# Antibody Fv design review: the Listeria DUF1871 domain-containing protein

Target, the DUF1871 domain-containing protein from Listeria: MRNKVKDVIDEWDPIEVLPFAPSDEYDSEINQIVYFLNRREITDFELADKIEKVFIDAFDDSIIQFTKKEYLAISRKILSENTE

Starting Fv, with each chain numbered sequentially: VH: QVQLVQSGAEVKKPGSSVKVSCKASGGFNRNQLDSWVRQAPGQGLEYLGWIYPYRGNSKYNEKFKGRVTITADKSTSTAYMELSSLRSEDTAVYYCARAIIGQGGHGGLDYWGQGTMVTVSS VL: DVVMTQSPLSLPVTLGQPASISCRSSQSLLNSDGYTELYWFQQRPGQSPRRLIYKVSNRASGVPDRFSGSGSGTDFTLKISRVEAEDVGVYYCMQNIQLLLTFGQGTKLEIK

Computed backbone of the complex, before any changes:
Amino acid sequence: MRNKVKDVIDEWDPIEVLPFAPSDEYDSEINQIVYFLNRREITDFELADKIEKVFIDAFDDSIIQFTKKEYLAISRKILSENTE
Amino acid sequence: QVQLVQSGAEVKKPGSSVKVSCKASGGFNRNQLDSWVRQAPGQGLEYLGWIYPYRGNSKYNEKFKGRVTITADKSTSTAYMELSSLRSEDTAVYYCARAIIGQGGHGGLDYWGQGTMVTVSS
Amino acid sequence: DVVMTQSPLSLPVTLGQPASISCRSSQSLLNSDGYTELYWFQQRPGQSPRRLIYKVSNRASGVPDRFSGSGSGTDFTLKISRVEAEDVGVYYCMQNIQLLLTFGQGTKLEIK
Repeated sequence: MRNKVKDVIDEWDPIEVLPFAPSDEYDSEINQIVYFLNRREITDFELADKIEKVFIDAFDDSIIQFTKKEYLAISRKILSENTE
Repeated sequence: QVQLVQSGAEVKKPGSSVKVSCKASGGFNRNQLDSWVRQAPGQGLEYLGWIYPYRGNSKYNEKFKGRVTITADKSTSTAYMELSSLRSEDTAVYYCARAIIGQGGHGGLDYWGQGTMVTVSS
Repeated sequence: DVVMTQSPLSLPVTLGQPASISCRSSQSLLNSDGYTELYWFQQRPGQSPRRLIYKVSNRASGVPDRFSGSGSGTDFTLKISRVEAEDVGVYYCMQNIQLLLTFGQGTKLEIK
């Protein structure tokens, strides 16, 4: 679960910082998302809202300007069971 | 609006070091990359390197590798550029500049400090 | 390193006339994200540089609409539709496709 969340969040790189930052730059946000996922079953809409909140809290909404559709796409990547 | 305020002008002897400071009014955030650029009298802009001040990662122009060190202090919101083994050709105005990176930023050195004149003479 | 080459290096212009500055890069500035990482800066006499144009054609905040940028790949142009006295200074293009940035040589704009 954590590895899946990390892979999706790092590939997304929502502030495009990973070329300059250490590979663990998003780990605080990743851990918050994983903690949320581990506490109960949630819908893709609920996870999208949590991802948005985590990243808006970590950054400013003048910096993070993704739509609800974009957050939903990220949530669906996290929740997908892609074993290939 | 970000303001970058640099330390005052310096006169140095060859072989010494100089450390220029750059204080940011808005502090250090995770979407900020600070660069150092210099300009010798009558010359163009020359890039020294960058720091990701939130984490302290940096990279230097190979021309200056071994002589330039770029650091940041999060507690004072201040970045530093230190140039060692000074030569007369290091006489220049030294600028700090900040890029706001990512979707909400525009990149490309959004904000500039006022510059710090460093004169190297015997 | 990405080499940035500006033309002309000196540009005398009559007030109210248009001006055009060319910038060429030694390799494509198109990023994998679809944005082209070409920037323009203005340095007025005795001042710090300021950003005019980001990502080829976007004017920075507070930049008059008489400034425009265009181009793609390796060839870029900054245009001033009607030069004013306050436009005197040196103009630099810059690439941001690599982690270490490089500037063009500068174009000195003067009123003749």

Every structure and binding outcome here comes from computation rather than experiment.

## Heavy-chain CDR-H1 and CDR-H2 along target F20 to E29

Heavy-chain N57->K is predicted to leave the hold on the target far looser than that of the reference, the best design so far and at this point the starting Fv. In CDR-H2, N57 hydrogen-bonds to the backbone of target F20 and rests against target P22. The mutant cannot be placed reliably, so its contacts are unknown. Lysine may be too long for this spot, or its charge unwelcome.

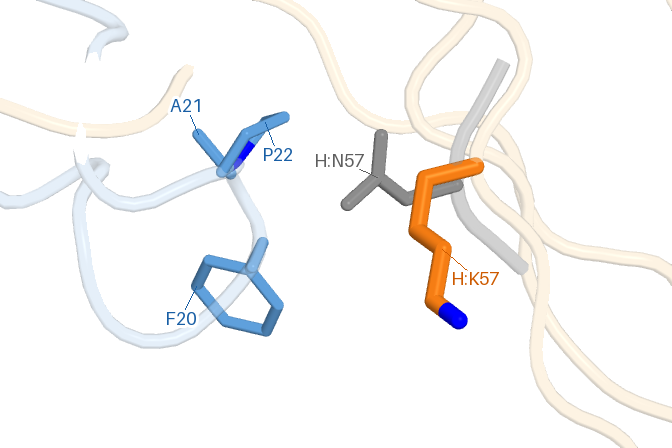
Heavy-chain N57->K laid onto the earlier design's pose, with the old side chain gray, the new one orange and target F20, A21 and P22 blue. Dashes in these pictures mark polar contacts in a single prediction; only those that persist from model to model count as bonds in the text.

Heavy-chain R55->Y greatly weakens predicted affinity. R55, also in CDR-H2, forms salt bridges with target D24 and E25 and lies against target P22 and E25. No dependable pose emerges with tyrosine. A neutral ring cannot pair with two acids as arginine does, and its rigid bulk may add to the cost.

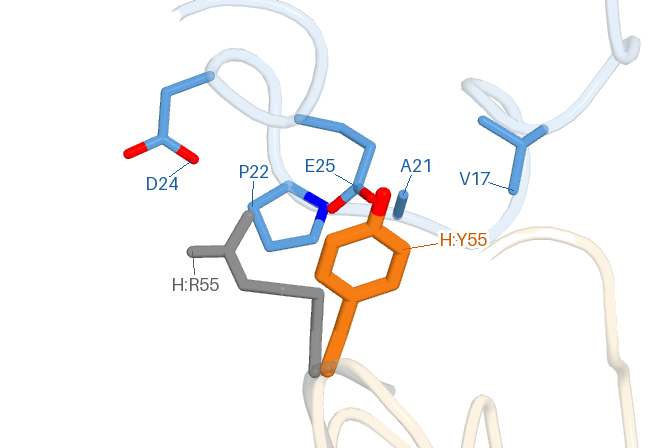
Heavy-chain R55->Y overlaid on the earlier pose, near target P22, D24 and E25.

With heavy-chain R30->H and Y52->R together, modelled binding moves sharply downward. R30 in CDR-H1 makes salt bridges with target E25 and E29, hydrogen-bonds to the E25 backbone and touches target F59. Y52 in CDR-H2 covers target V17, A21 and E25 and hydrogen-bonds to E25. The mutant's placement is uncertain, and either substitution could be responsible. The starting Fv remains the reference.

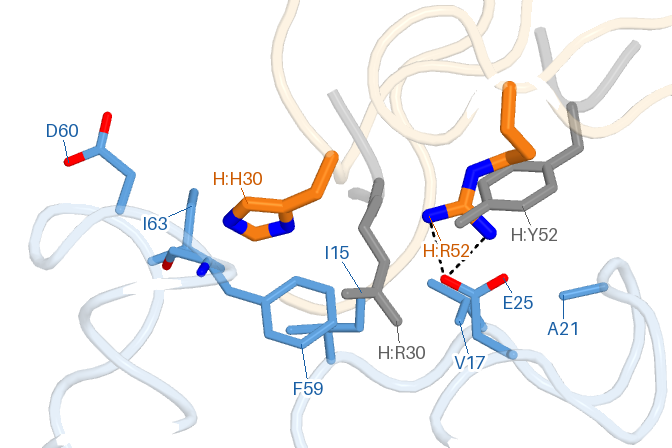
Heavy-chain R30->H and Y52->R with target V17, A21, E25 and F59.

## Both chains at the target loop from E16 to P22

Heavy-chain W50->V with light-chain L99->T yields a binder expected to grip the target more firmly than the reference. The two positions, in CDR-H2 and CDR-L3, contact target F20 both before and after. Elsewhere, heavy-chain K59 and Q103 gain hydrogen bonds to the backbones of target P19 and F66, respectively, while heavy-chain N57 loses its bond to the F20 backbone. Smaller side chains may let the target loop settle more comfortably, though neither substitution can be credited alone. Both are carried forward.

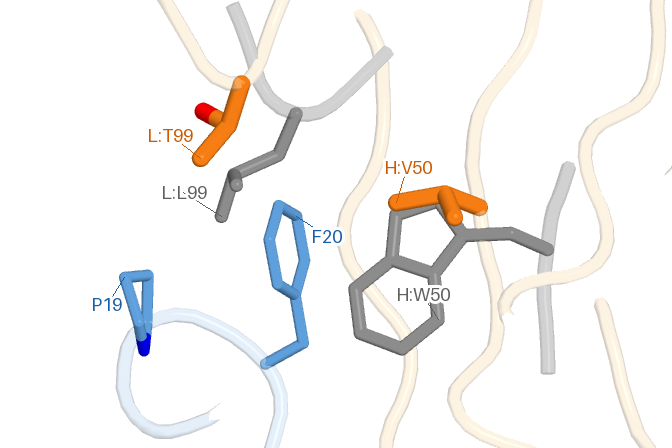
Heavy-chain W50->V and light-chain L99->T beside target P19 and F20.

In the light-chain D33->S mutant, predicted binding is enhanced. D33 in CDR-L1 puts a negative charge close to target E16, whereas serine hydrogen-bonds to that glutamate. Trading repulsion for a hydrogen bond plausibly explains the gain, even though the backbone bond between heavy-chain G102 and target I15 is lost. S33 joins the reference.

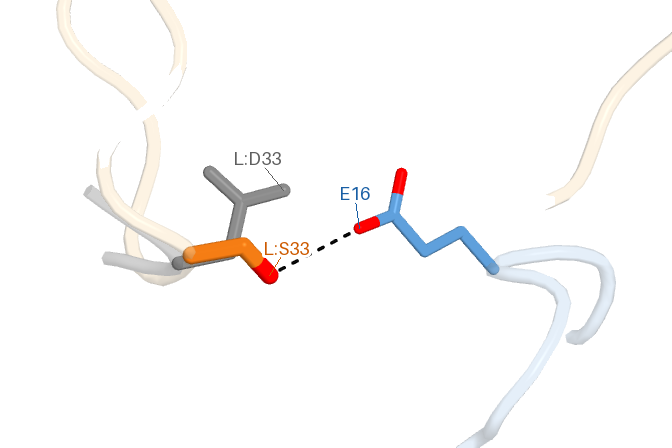
Light-chain D33->S beside target E16.

The heavy-chain N57->D mutant is expected to bind about as well as the reference. By this stage N57 only leans on target P22, and aspartate does the same. The two are nearly identical in shape, which suggests that fit matters more here than a neutral amide. The reference keeps N57.

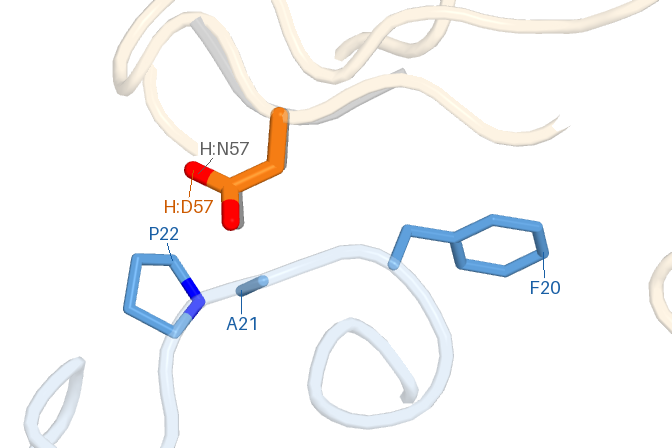
Heavy-chain N57->D with target F20, A21 and P22.

## CDR-H1 and CDR-H3 near target F59 to Q65

Heavy-chain R30->V leaves the modelled hold on the target much looser. The mutant has no trustworthy pose, but a short hydrocarbon side chain cannot reproduce arginine's salt bridges to target E25 and E29, and may not reach target F59. As a lone substitution, it shows that position 30 matters in its own right.

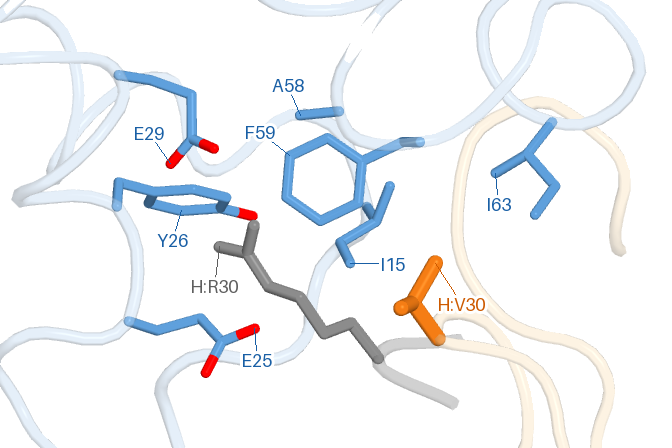
Heavy-chain R30->V with target E25, E29 and F59.

Heavy-chain G104->M leaves predicted affinity about as it is. G104 in CDR-H3 shares a backbone hydrogen bond with target I63, while methionine instead lies against target I63 and Q65. Heavy-chain G102 regains its bond to target I15, but heavy-chain Q103 loses its bonds to target I63 and F66, and light-chain S33 its bond to target E16. The gains and losses appear to cancel, and G104 stays.

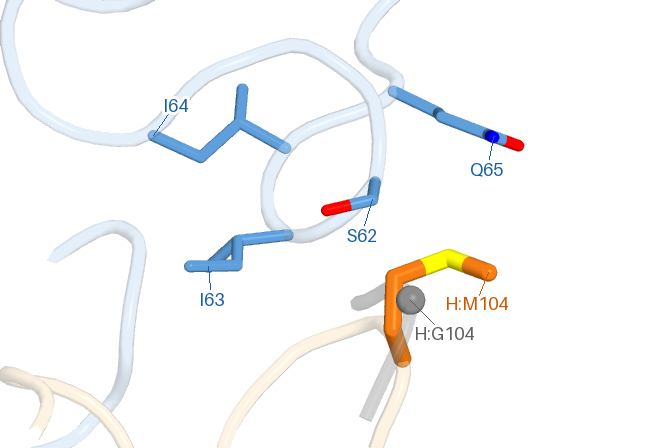
Heavy-chain G104->M alongside target S62 to Q65.

After heavy-chain N31->E and N57->Q, computed binding falls far below the reference. N31 in CDR-H1 contacts target I63 and N57 contacts target P22, but the replacements cannot be positioned with confidence. Both side chains grow longer, and glutamate brings negative charge toward an acidic target. Either could hurt, and neither substitution is kept.

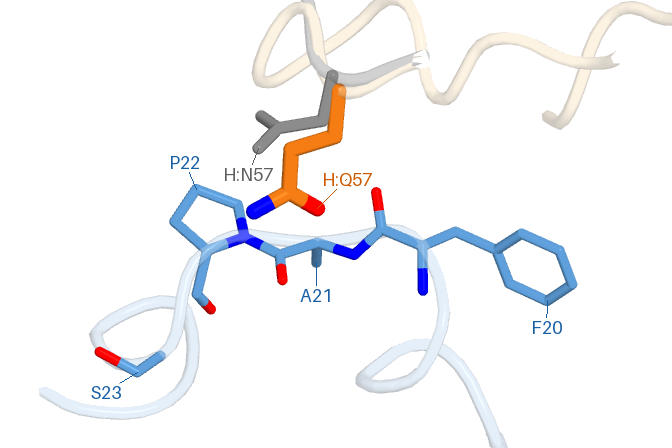
Heavy-chain N57->Q overlaid on the earlier pose, with target F20 to S23.

## CDR-H2 and its neighbours around target P22, D24 and E25

Heavy-chain R55->G gives a binder predicted to grip less firmly than the reference. Glycine gives up the salt bridges to target D24 and E25 and only grazes target P22. Nearby, heavy-chain N57 leaves P22 and recovers its hydrogen bond to the target F20 backbone, which apparently does not make up for the missing charge pairs.

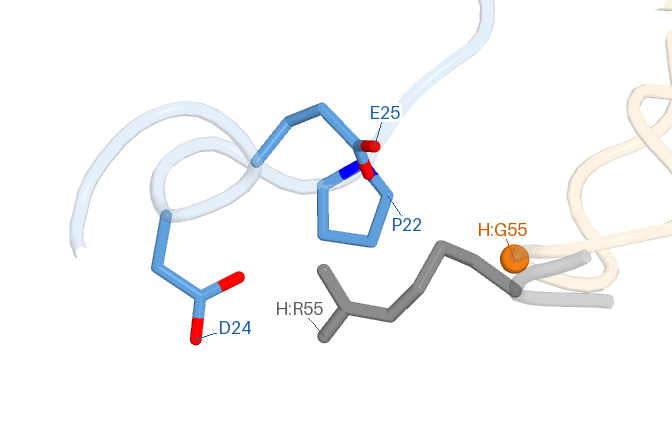
Heavy-chain R55->G with target P22, D24 and E25.

For the heavy-chain R55->S mutant, modelled binding is diminished. Serine maintains the packing against target P22 but engages neither D24 nor E25. This points to the acidic pair as a main source of arginine's value, and R55 stays in the reference.

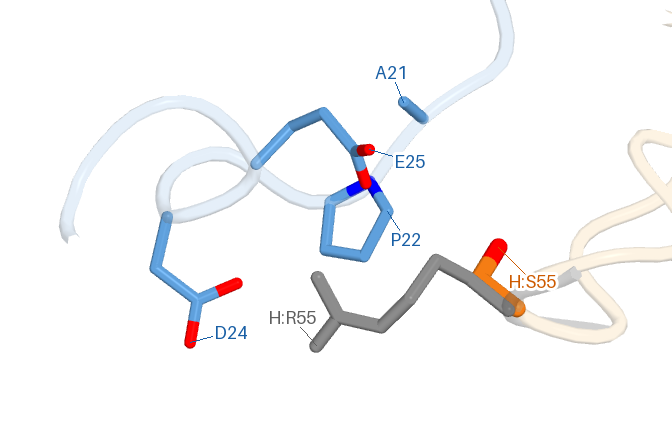
Heavy-chain R55->S with target A21, P22, D24 and E25.

The mutant combining heavy-chain V50->W and R55->N is expected to bind far less tightly than the reference. It returns a large ring to the position facing target F20 and removes the charge facing target D24 and E25, and no reliable pose results. The drop exceeds those from glycine or serine at position 55, so tryptophan may contribute, but asparagine is untested alone.

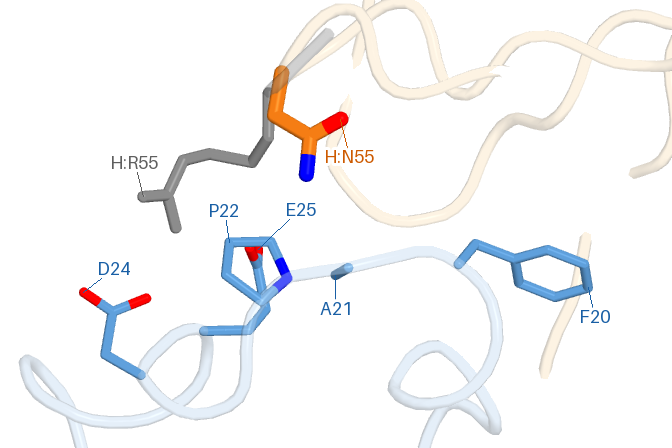
Heavy-chain R55->N near target F20, P22, D24 and E25.

Heavy-chain N31->V with Y52->R leaves the predicted hold far looser. In the reference, N31 touches target I63, while Y52 spans target V17, F20, A21 and E25 and hydrogen-bonds to E25. The new contacts cannot be established. Both mutants containing R52 fare badly, hinting that this largely nonpolar patch suits an aromatic ring, although each carries a second substitution.

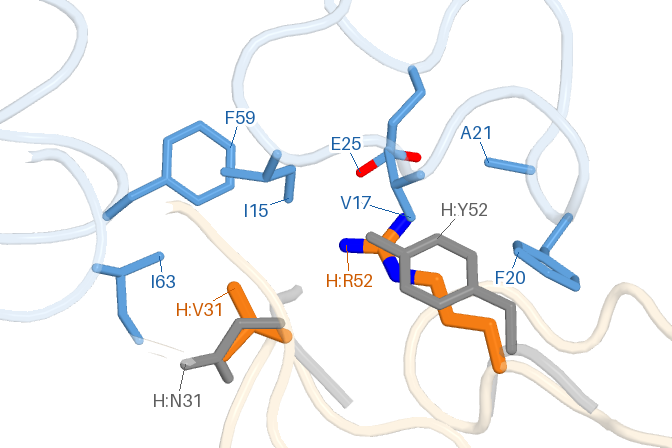
Heavy-chain N31->V and Y52->R overlaid on the earlier pose, with target V17, F20, A21, E25 and I63.

Heavy-chain N31->F with R55->V severely weakens computed affinity. The mutant has no well-defined placement. Valine cannot form the salt bridges to target D24 and E25, and phenylalanine might crowd target I63 where asparagine fits, but their shares of the loss cannot be separated. The reference is unchanged.

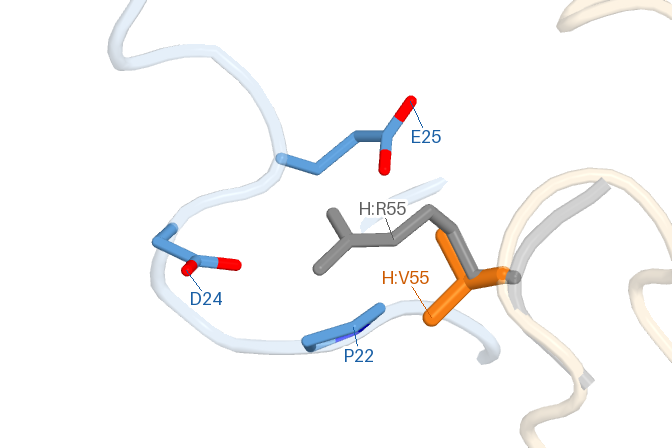
Heavy-chain R55->V overlaid on the earlier pose, with target P22, D24 and E25.

## CDR-H2 and CDR-H3 at target V17 to F20

With heavy-chain K59->V, modelled binding moves neither up nor down to any clear degree. In the current reference, K59 in CDR-H2 rests on target F20, whereas valine only brushes target P19 and F20. That contact seems dispensable, though the reference retains lysine.

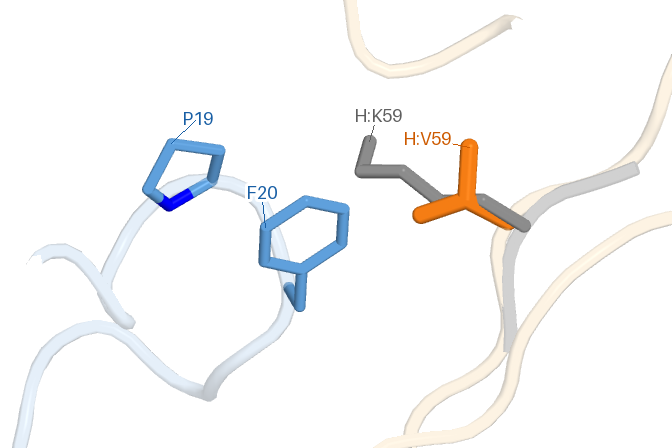
Heavy-chain K59->V beside target P19 and F20.

Heavy-chain I101->L yields a binder predicted to grip more firmly than the reference. Both isomers sit against target V17 from CDR-H3, so the contacts do not explain the gain. Leucine branches farther from the backbone and may simply fit better. It is carried forward.

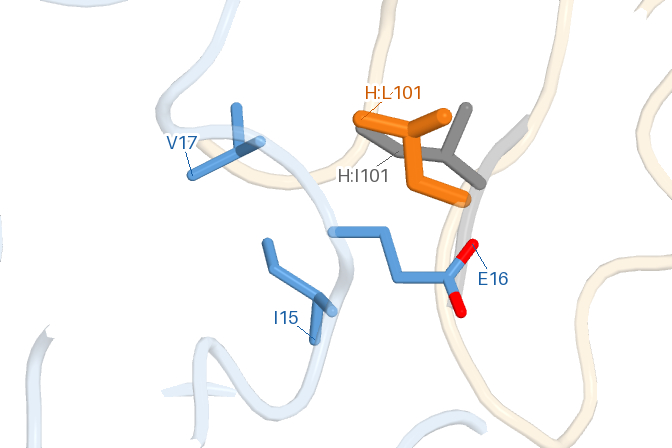
Heavy-chain I101->L with target I15, E16 and V17.

## The whole interface

The best design of the series carries heavy-chain W50->V and I101->L with light-chain D33->S and L99->T. Its predicted binding is far better than the starting Fv's, and its interface is modelled with moderate confidence.

Its sequence: VH: QVQLVQSGAEVKKPGSSVKVSCKASGGFNRNQLDSWVRQAPGQGLEYLGVIYPYRGNSKYNEKFKGRVTITADKSTSTAYMELSSLRSEDTAVYYCARAILGQGGHGGLDYWGQGTMVTVSS VL: DVVMTQSPLSLPVTLGQPASISCRSSQSLLNSSGYTELYWFQQRPGQSPRRLIYKVSNRASGVPDRFSGSGSGTDFTLKISRVEAEDVGVYYCMQNIQTLLTFGQGTKLEIK

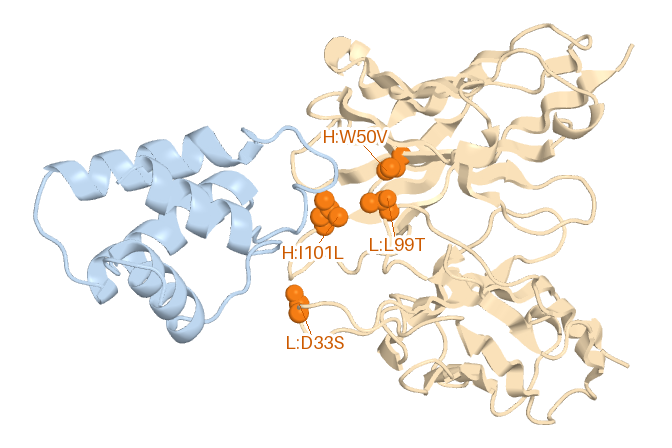
The final complex, with the target pale blue, the binder pale orange and side chains that differ from the start as orange spheres.

The predictions favor arginine at heavy-chain 30 and 55, where it pairs with target D24, E25 and E29. Every mutant that replaces either arginine loses predicted affinity. Heavy-chain Y52, whose ring covers the target loop while its hydroxyl reaches E25, also looks worth keeping, as does heavy-chain N31 against target I63, though both are changed only in double mutants.

Around target V17 and F20, the preference is for modest, uncharged side chains: heavy-chain L101, and heavy-chain V50 together with light-chain T99. Heavy-chain 57 suits a short residue, asparagine or aspartate, while heavy-chain 59 and 104 each tolerate the one alternative tried. Beside target E16, a neutral hydrogen-bond donor is favored at light-chain 33. Light-chain E37 also lies near that glutamate in the final model, a possible repulsion that remains untested.

The predictions argue against removing the two arginines, placing an acid at light-chain 33, putting lysine at heavy-chain 57 or restoring the bulkier pair around target F20.